Side-chain swaps in a minibinder against a Rieske domain protein

The target is a Rieske domain-containing protein from Phycisphaerales.

Target sequence: MANWHPTVDENELSEDTPQAVTVEGESIVLCKVKDQVTAFINSCPHAGLPLDSGDVTDGVLTCPFHGYTFNVCTGKNTTFETDPALKQFPVRIVDGKVEVQVEE

Starting binder sequence: QSYRAAGEELIRLMKVLYRSLSDPEKKEDVAWSYDLYRRMMERLPGEPEERERRIRFAQLRQALKVMKELAERPNPEVERHIRRLERLLA

This is the structural model for those sequences.
Amino acid sequence: MANWHPTVDENELSEDTPQAVTVEGESIVLCKVKDQVTAFINSCPHAGLPLDSGDVTDGVLTCPFHGYTFNVCTGKNTTFETDPALKQFPVRIVDGKVEVQVEE
Amino acid sequence: QSYRAAGEELIRLMKVLYRSLSDPEKKEDVAWSYDLYRRMMERLPGEPEERERRIRFAQLRQALKVMKELAERPNPEVERHIRRLERLLA
């Protein structure tokens, strides 16, 4: 069953600044790009290391450990197209809070 | 400021840093990054421009930050490559 979970206030997020949250034991990155919030797994598919200290430039996140890049809105790998993408999660805004939908 | 020149200097920094490290996990991280950037430079069709240039230089700047964090102790050869790369990324 997939449920919506409140996280942080929308105004805590800055443009192109990843922020980690924990939802049902999942570490998830929230990132605001062009005023839209996206959510994706806080685990690089190559080594499983966290992504939330990575640079985001023009909607592209650079993994802070080995340097692979991802489109934060689609999750697609932008270094090598055939490499694994980031798992993404549905996002909505309710009463100024960012809510993320996680399968349980 | 040439992206290829900066990428190649990063690769040289990684080689020198790898030899200077004693921690096997740090050596593995450097080796993994080296493989990524070497493969990227081999595929590089030309100098990136505009948005792609911003993204690629940001990628190199973050890689430099990571290499500096992995360095264990002062090493003049590593420091020379860091300084060269900083100039290329300026």

All the structures and outcomes here are computed predictions, and none has been measured at the bench.

1. Y37E replaces a tyrosine on the binder's second helix that only grazes target His66 and Gly67. Against the parent sequence, here the starting design, Y37E likely loses on binding. The variant has no reliable modelled placement on the target, so its contacts cannot explain the loss. A charged carboxylate may be a poor substitute for a neutral phenol at this edge.

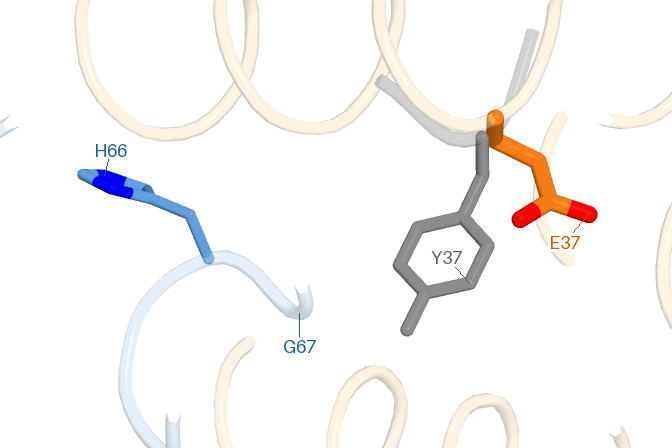
Y37E beside target His66 and Gly67, with the old side chain in gray, the new one in orange and target residues in blue. Each close-up shows one of several predicted models, with close polar atoms joined by dashes; the discussion ignores those that don't recur across predictions.

2. Q62K changes a third-helix glutamine that lies against target Gly54, Asp55, Thr62 and Pro64 and hydrogen-bonds to the backbone of Asp55, Thr62 and Cys63. The variant probably binds much less strongly. No dependable complex emerges, but a positive charge seems to suit this site poorly, despite the nearby aspartate.

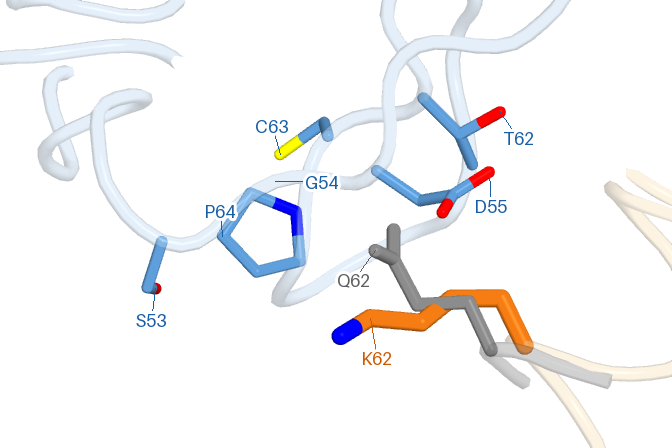
Q62K with target Gly54, Asp55, Thr62, Cys63 and Pro64.

3. D29E lengthens a second-helix aspartate that hydrogen-bonds to target His66. Swap it in and the binder is predicted to end up weaker. Its position on the target becomes uncertain. Since the charge is unchanged, reach probably matters: an extra methylene could carry the carboxylate past its best position for the histidine.

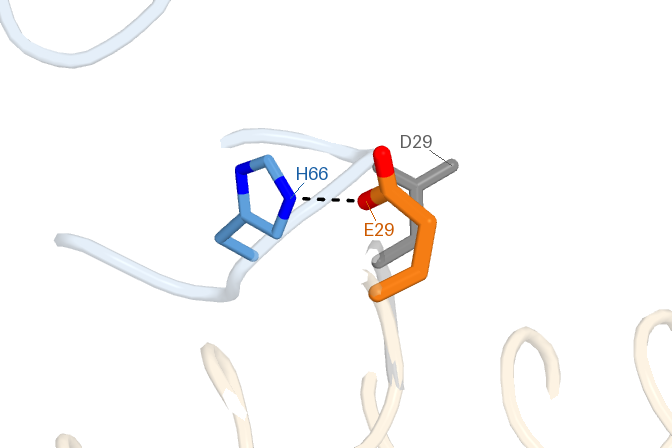
D29E next to target His66.

4. L36M alters a second-helix leucine resting against target Gly67, Tyr68 and Phe80. This variant is predicted to bind more tightly than the parent sequence. Methionine keeps the same partners, and binder Tyr37 now settles against target Gly67. The unbranched, flexible chain may follow this surface better and let the helix seat more snugly. L36M is carried forward.

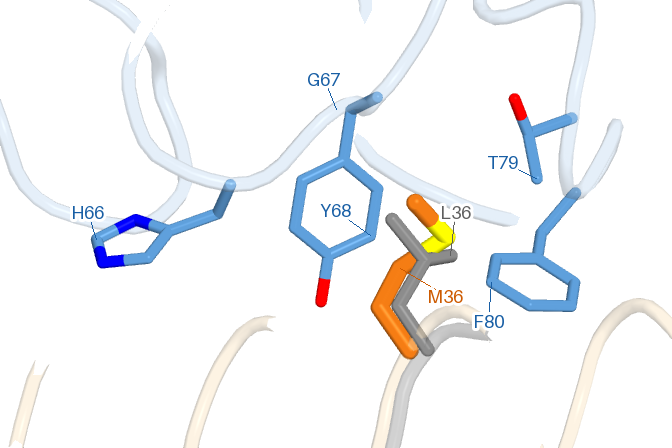
L36M among target Gly67, Tyr68 and Phe80.

5. Q59L replaces a third-helix glutamine that contacts target Thr62 and Thr69 and hydrogen-bonds to the Gly67 backbone. With this swap, modelled binding is much looser. The binder finds no convincing placement. Leucine's side chain cannot hydrogen-bond, so it may cover a polar backbone group while leaving it without a partner.

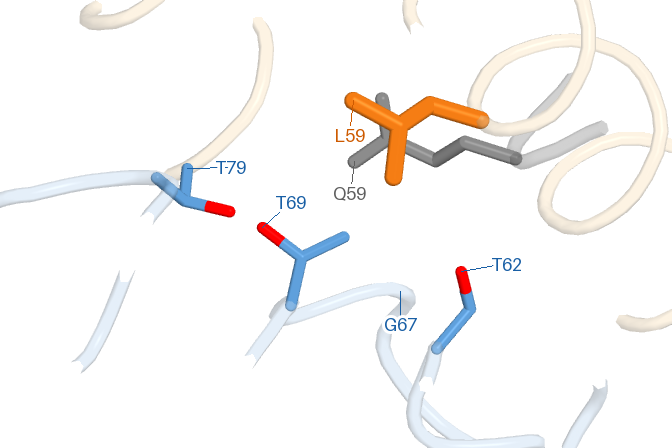
Q59L with target Thr62, Gly67 and Thr69.

6. Q62R returns to the binder glutamine that bonds to the backbone of target Asp55, Thr62 and Cys63. Against the parent sequence, it likely loses heavily on binding. Arginine forms a salt bridge with target Asp55, bonds to the Ser53 backbone and touches Thr62 and Pro64. Elsewhere, binder Arg56 gains a bond to the target Thr78 backbone, while binder Tyr37 leaves target Gly67. As with lysine, accommodating a long, charged chain may cost more than any new bonds repay.

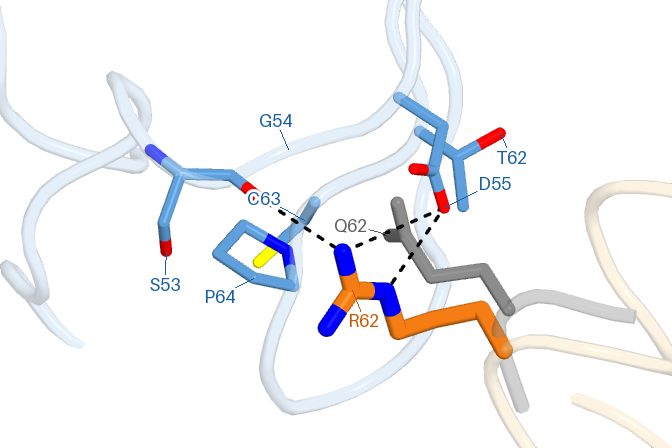
Q62R with target Ser53, Asp55, Thr62 and Pro64.

7. Y37F removes the hydroxyl from the binder tyrosine that now rests on target Gly67. The variant probably binds far less strongly. The ring still meets Gly67, but binder Trp32 loses its contact with target Ala47. Together with Y37E, this suggests that the whole phenol matters, although no hydrogen bond from the hydroxyl to the target is seen to explain so large an effect.

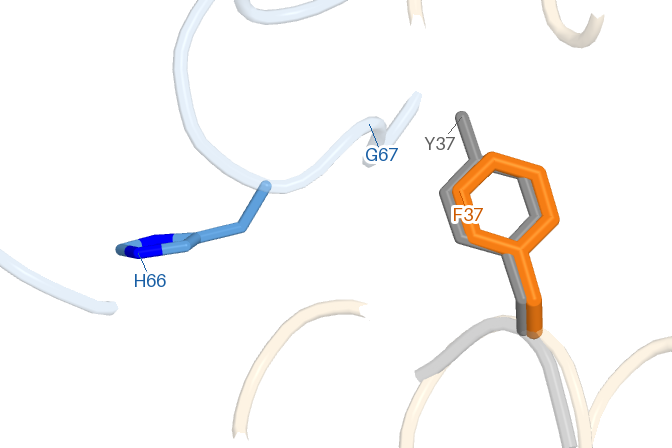
Y37F beside target His66 and Gly67.

8. R51N shortens a third-helix arginine that lies along target Asp58 and hydrogen-bonds to its backbone. Make this swap and the expected result is a much weaker binder. Asparagine makes no lasting target contact, and binder Gln59 comes away from target Thr62. Losing a positive charge near the aspartate could contribute, as could asparagine's low preference for helices.

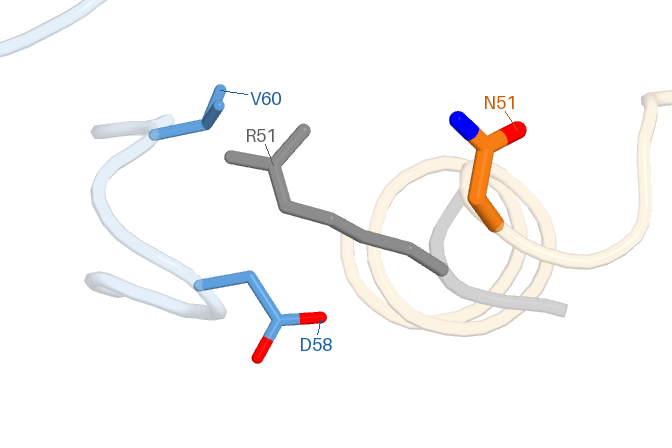
R51N near target Asp58 and Val60.

9. Q62Y puts a phenol in place of the binder glutamine lying over target Gly54, Asp55, Thr62 and Pro64. This variant is computed to bind far less tightly than the parent sequence. There is no trustworthy arrangement to inspect. Tyrosine may be too long for the site, or its hydroxyl may land where it has no partner.

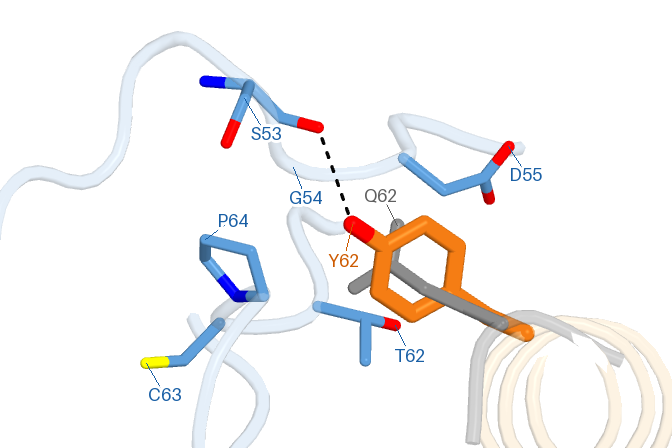
Q62Y with target Gly54, Asp55, Thr62 and Pro64.

10. M36W enlarges the binder methionine seated against target Gly67, Tyr68 and Phe80. For this swap, the prediction is much looser binding. The complex is no longer well defined. A site that accepts leucine and prefers methionine probably lacks room for a rigid indole.

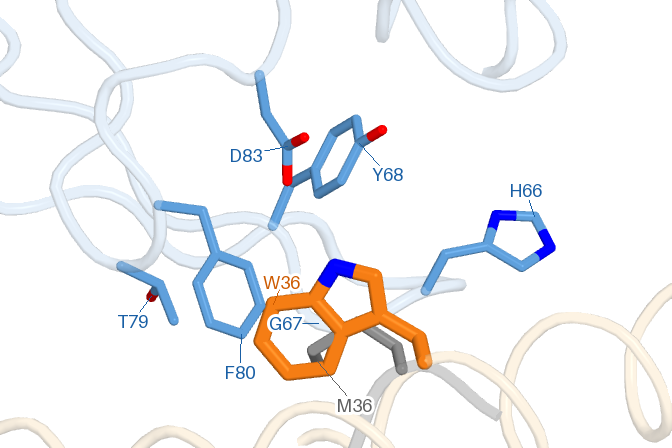
M36W among target Gly67, Tyr68 and Phe80.

11. R51K exchanges the binder arginine at the backbone of target Asp58 for another long, basic residue. Against the parent sequence, R51K likely ties on binding. Lysine holds no persistent target contact, while binder Arg54 picks up target Thr57. Since asparagine and lysine both give up the direct contact, charge or helix stability seems more important here than the hydrogen bond. The parent sequence keeps Arg51.

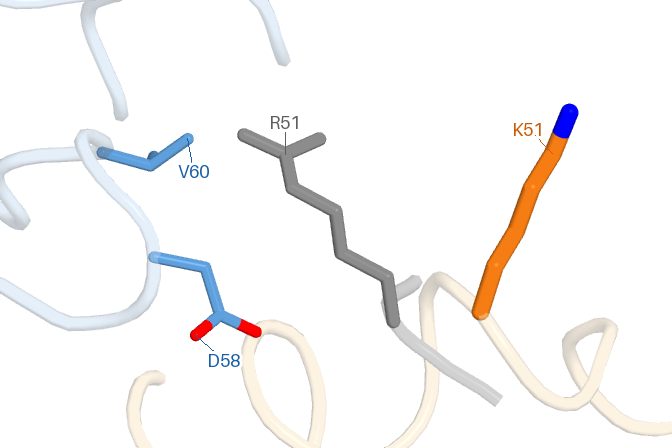
R51K near target Asp58 and Val60.

12. R54F replaces the third-helix arginine that forms a salt bridge with target Asp58. The variant probably binds much less strongly. It cannot be placed on the target with any certainty. A phenyl ring offers the carboxylate no countercharge, so the missing ion pair is the likely cause.

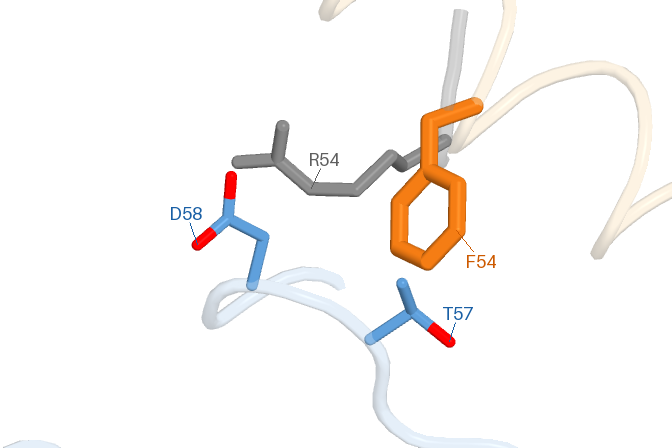
R54F beside target Thr57 and Asp58.

13. Q62F sets a plain aromatic ring where the binder glutamine covers target Gly54, Asp55, Thr62 and Pro64 and bonds to the nearby backbone. Swap it in and the binder is predicted to end up stronger. Phenylalanine covers the same residues without the hydrogen bonds, while binder Ile55 and Gln59 lose touch with target Thr57 and Thr62, respectively. A flat, nonpolar face against glycine and proline plausibly outweighs those losses, and the contrast with Q62Y points to the hydroxyl as tyrosine's problem. Q62F joins L36M in the parent sequence.

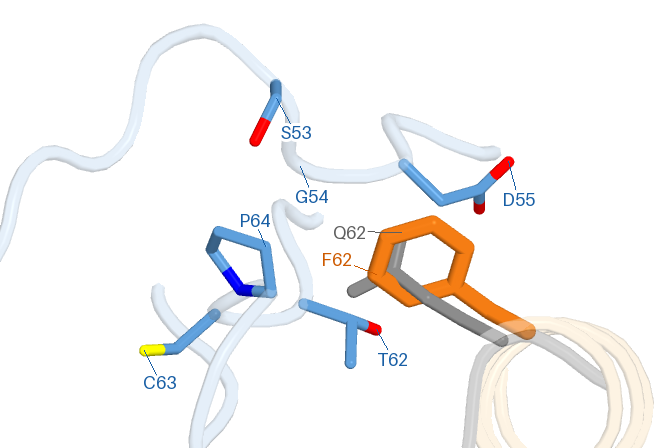
Q62F with target Gly54, Asp55, Thr62 and Pro64.

14. A63G strips the methyl from a third-helix alanine that has no consistent contact with the target. This variant is expected to bind less tightly than the parent sequence. Glycine makes no such contact either, so the effect looks indirect. It may loosen the helix right beside binder Phe62.

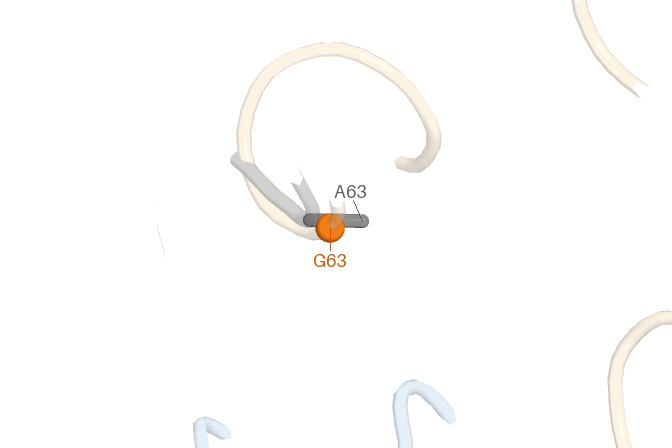
A63G, with no target residue close enough to be drawn.

15. R54Y puts tyrosine in place of the binder arginine paired with target Asp58. Here the modelled binding is much looser. As with R54F, no reliable bound arrangement appears. A hydroxyl on the ring apparently cannot stand in for the positive charge.

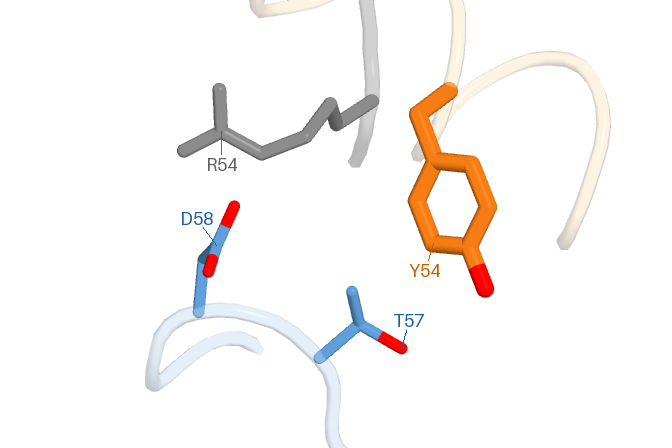
R54Y beside target Thr57 and Asp58.

16. D29T trades the binder aspartate bonded to target His66 for a neutral, branched residue. Against the parent sequence, D29T likely loses on binding. Threonine only brushes target Phe65 and His66, and the hydrogen bond is gone. Taken with D29E, this suggests that the histidine prefers a carboxylate held at aspartate's length.

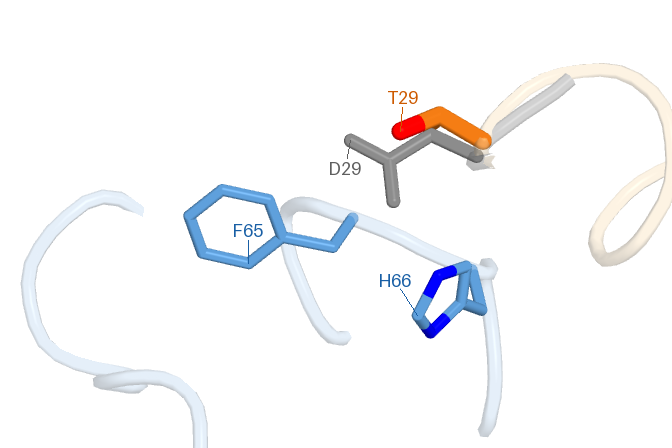
D29T next to target Phe65 and His66.

17. A58K introduces a long, charged chain where a third-helix alanine sits against target Thr57. The variant probably binds far less strongly. Its docking is unresolved, but the helix likely passes too close to the threonine to leave room for lysine.

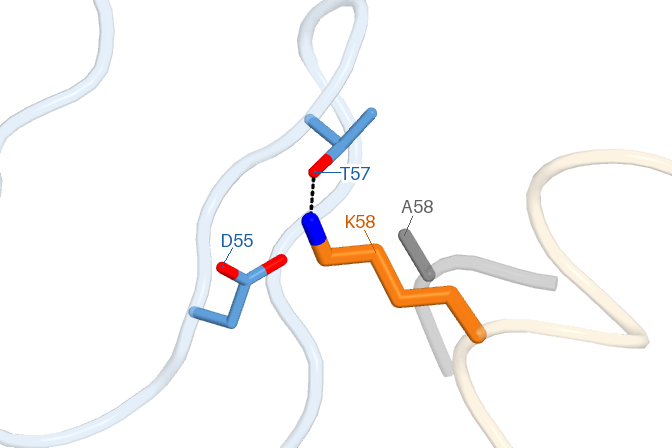
A58K near target Asp55 and Thr57.

18. M14Q changes a first-helix methionine with no regular target partner. Swap it in and predicted binding stays about level with the parent sequence. Glutamine also stays off the target, while binder Ser33 trades a hydrogen bond to the target Phe65 backbone for contact with His66. The position seems to matter little to the interface, and binder Met14 is retained.

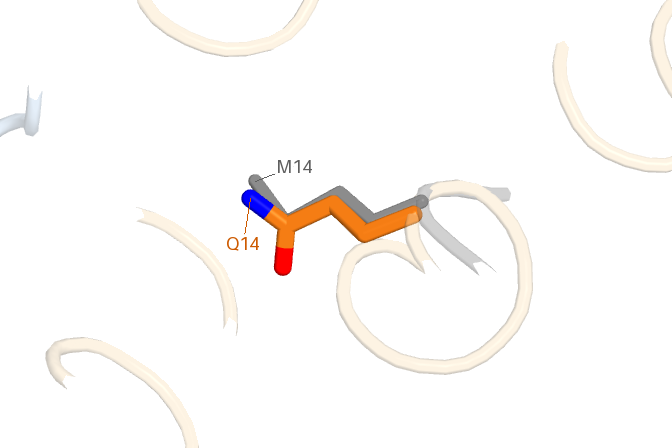
M14Q, with no target residue near enough to show.

19. M40F replaces a second-helix methionine that leans on target Thr79. With this swap, the binder is predicted to hold the target more tightly. Phenylalanine keeps that contact and also reaches target Phe80, probably adding aromatic packing beside binder Met36, Arg39 and Arg43, which meet the same ring. M40F is kept.

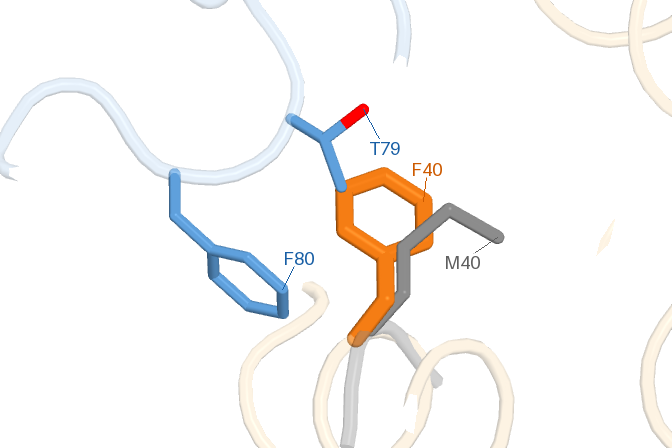
M40F beside target Thr79 and Phe80.

The best design overall combines L36M, M40F and Q62F. It is predicted to bind far better than the starting design, with a confidently modelled interface.

Final binder sequence: QSYRAAGEELIRLMKVLYRSLSDPEKKEDVAWSYDMYRRFMERLPGEPEERERRIRFAQLRFALKVMKELAERPNPEVERHIRRLERLLA

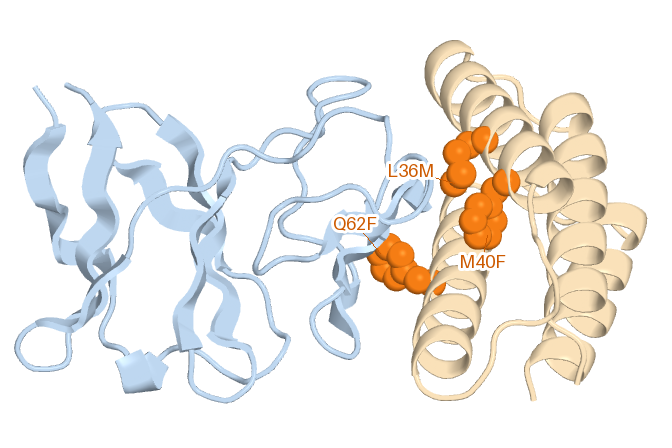
The whole final complex, with the target in pale blue, the binder in pale orange and the side chains that differ from the start as orange spheres.

The predictions favor a binder that lays its second and third helices across the target, with well-fitted nonpolar side chains among specific polar ones. On the second helix, they favor flexible Met36 against target Gly67, Tyr68 and Phe80, aromatic Phe40 against target Thr79 and Phe80, short acidic Asp29 at target His66, and Tyr37 with its hydroxyl intact. Binder Trp32 also contacts target His46, Ala47, His66 and Tyr68, though no variant tests it.

On the third helix, they favor Phe62 over target Gly54 and Pro64, the Gln59 amide at the target Gly67 backbone, and small Ala58 against target Thr57. Target Asp58 appears to want positive neighbours from the binder: Arg54 for the salt bridge, and arginine or lysine at 51.

The binder changes that the predictions disfavor are tryptophan at 36, lysine at 58, a positive charge or a phenol at 62, glycine at 63, and removing or displacing the polar groups at 29, 37, 54 and 59. Similar side chains are not safely interchangeable here, since tyrosine is strongly preferred to phenylalanine at 37 and the reverse holds at 62.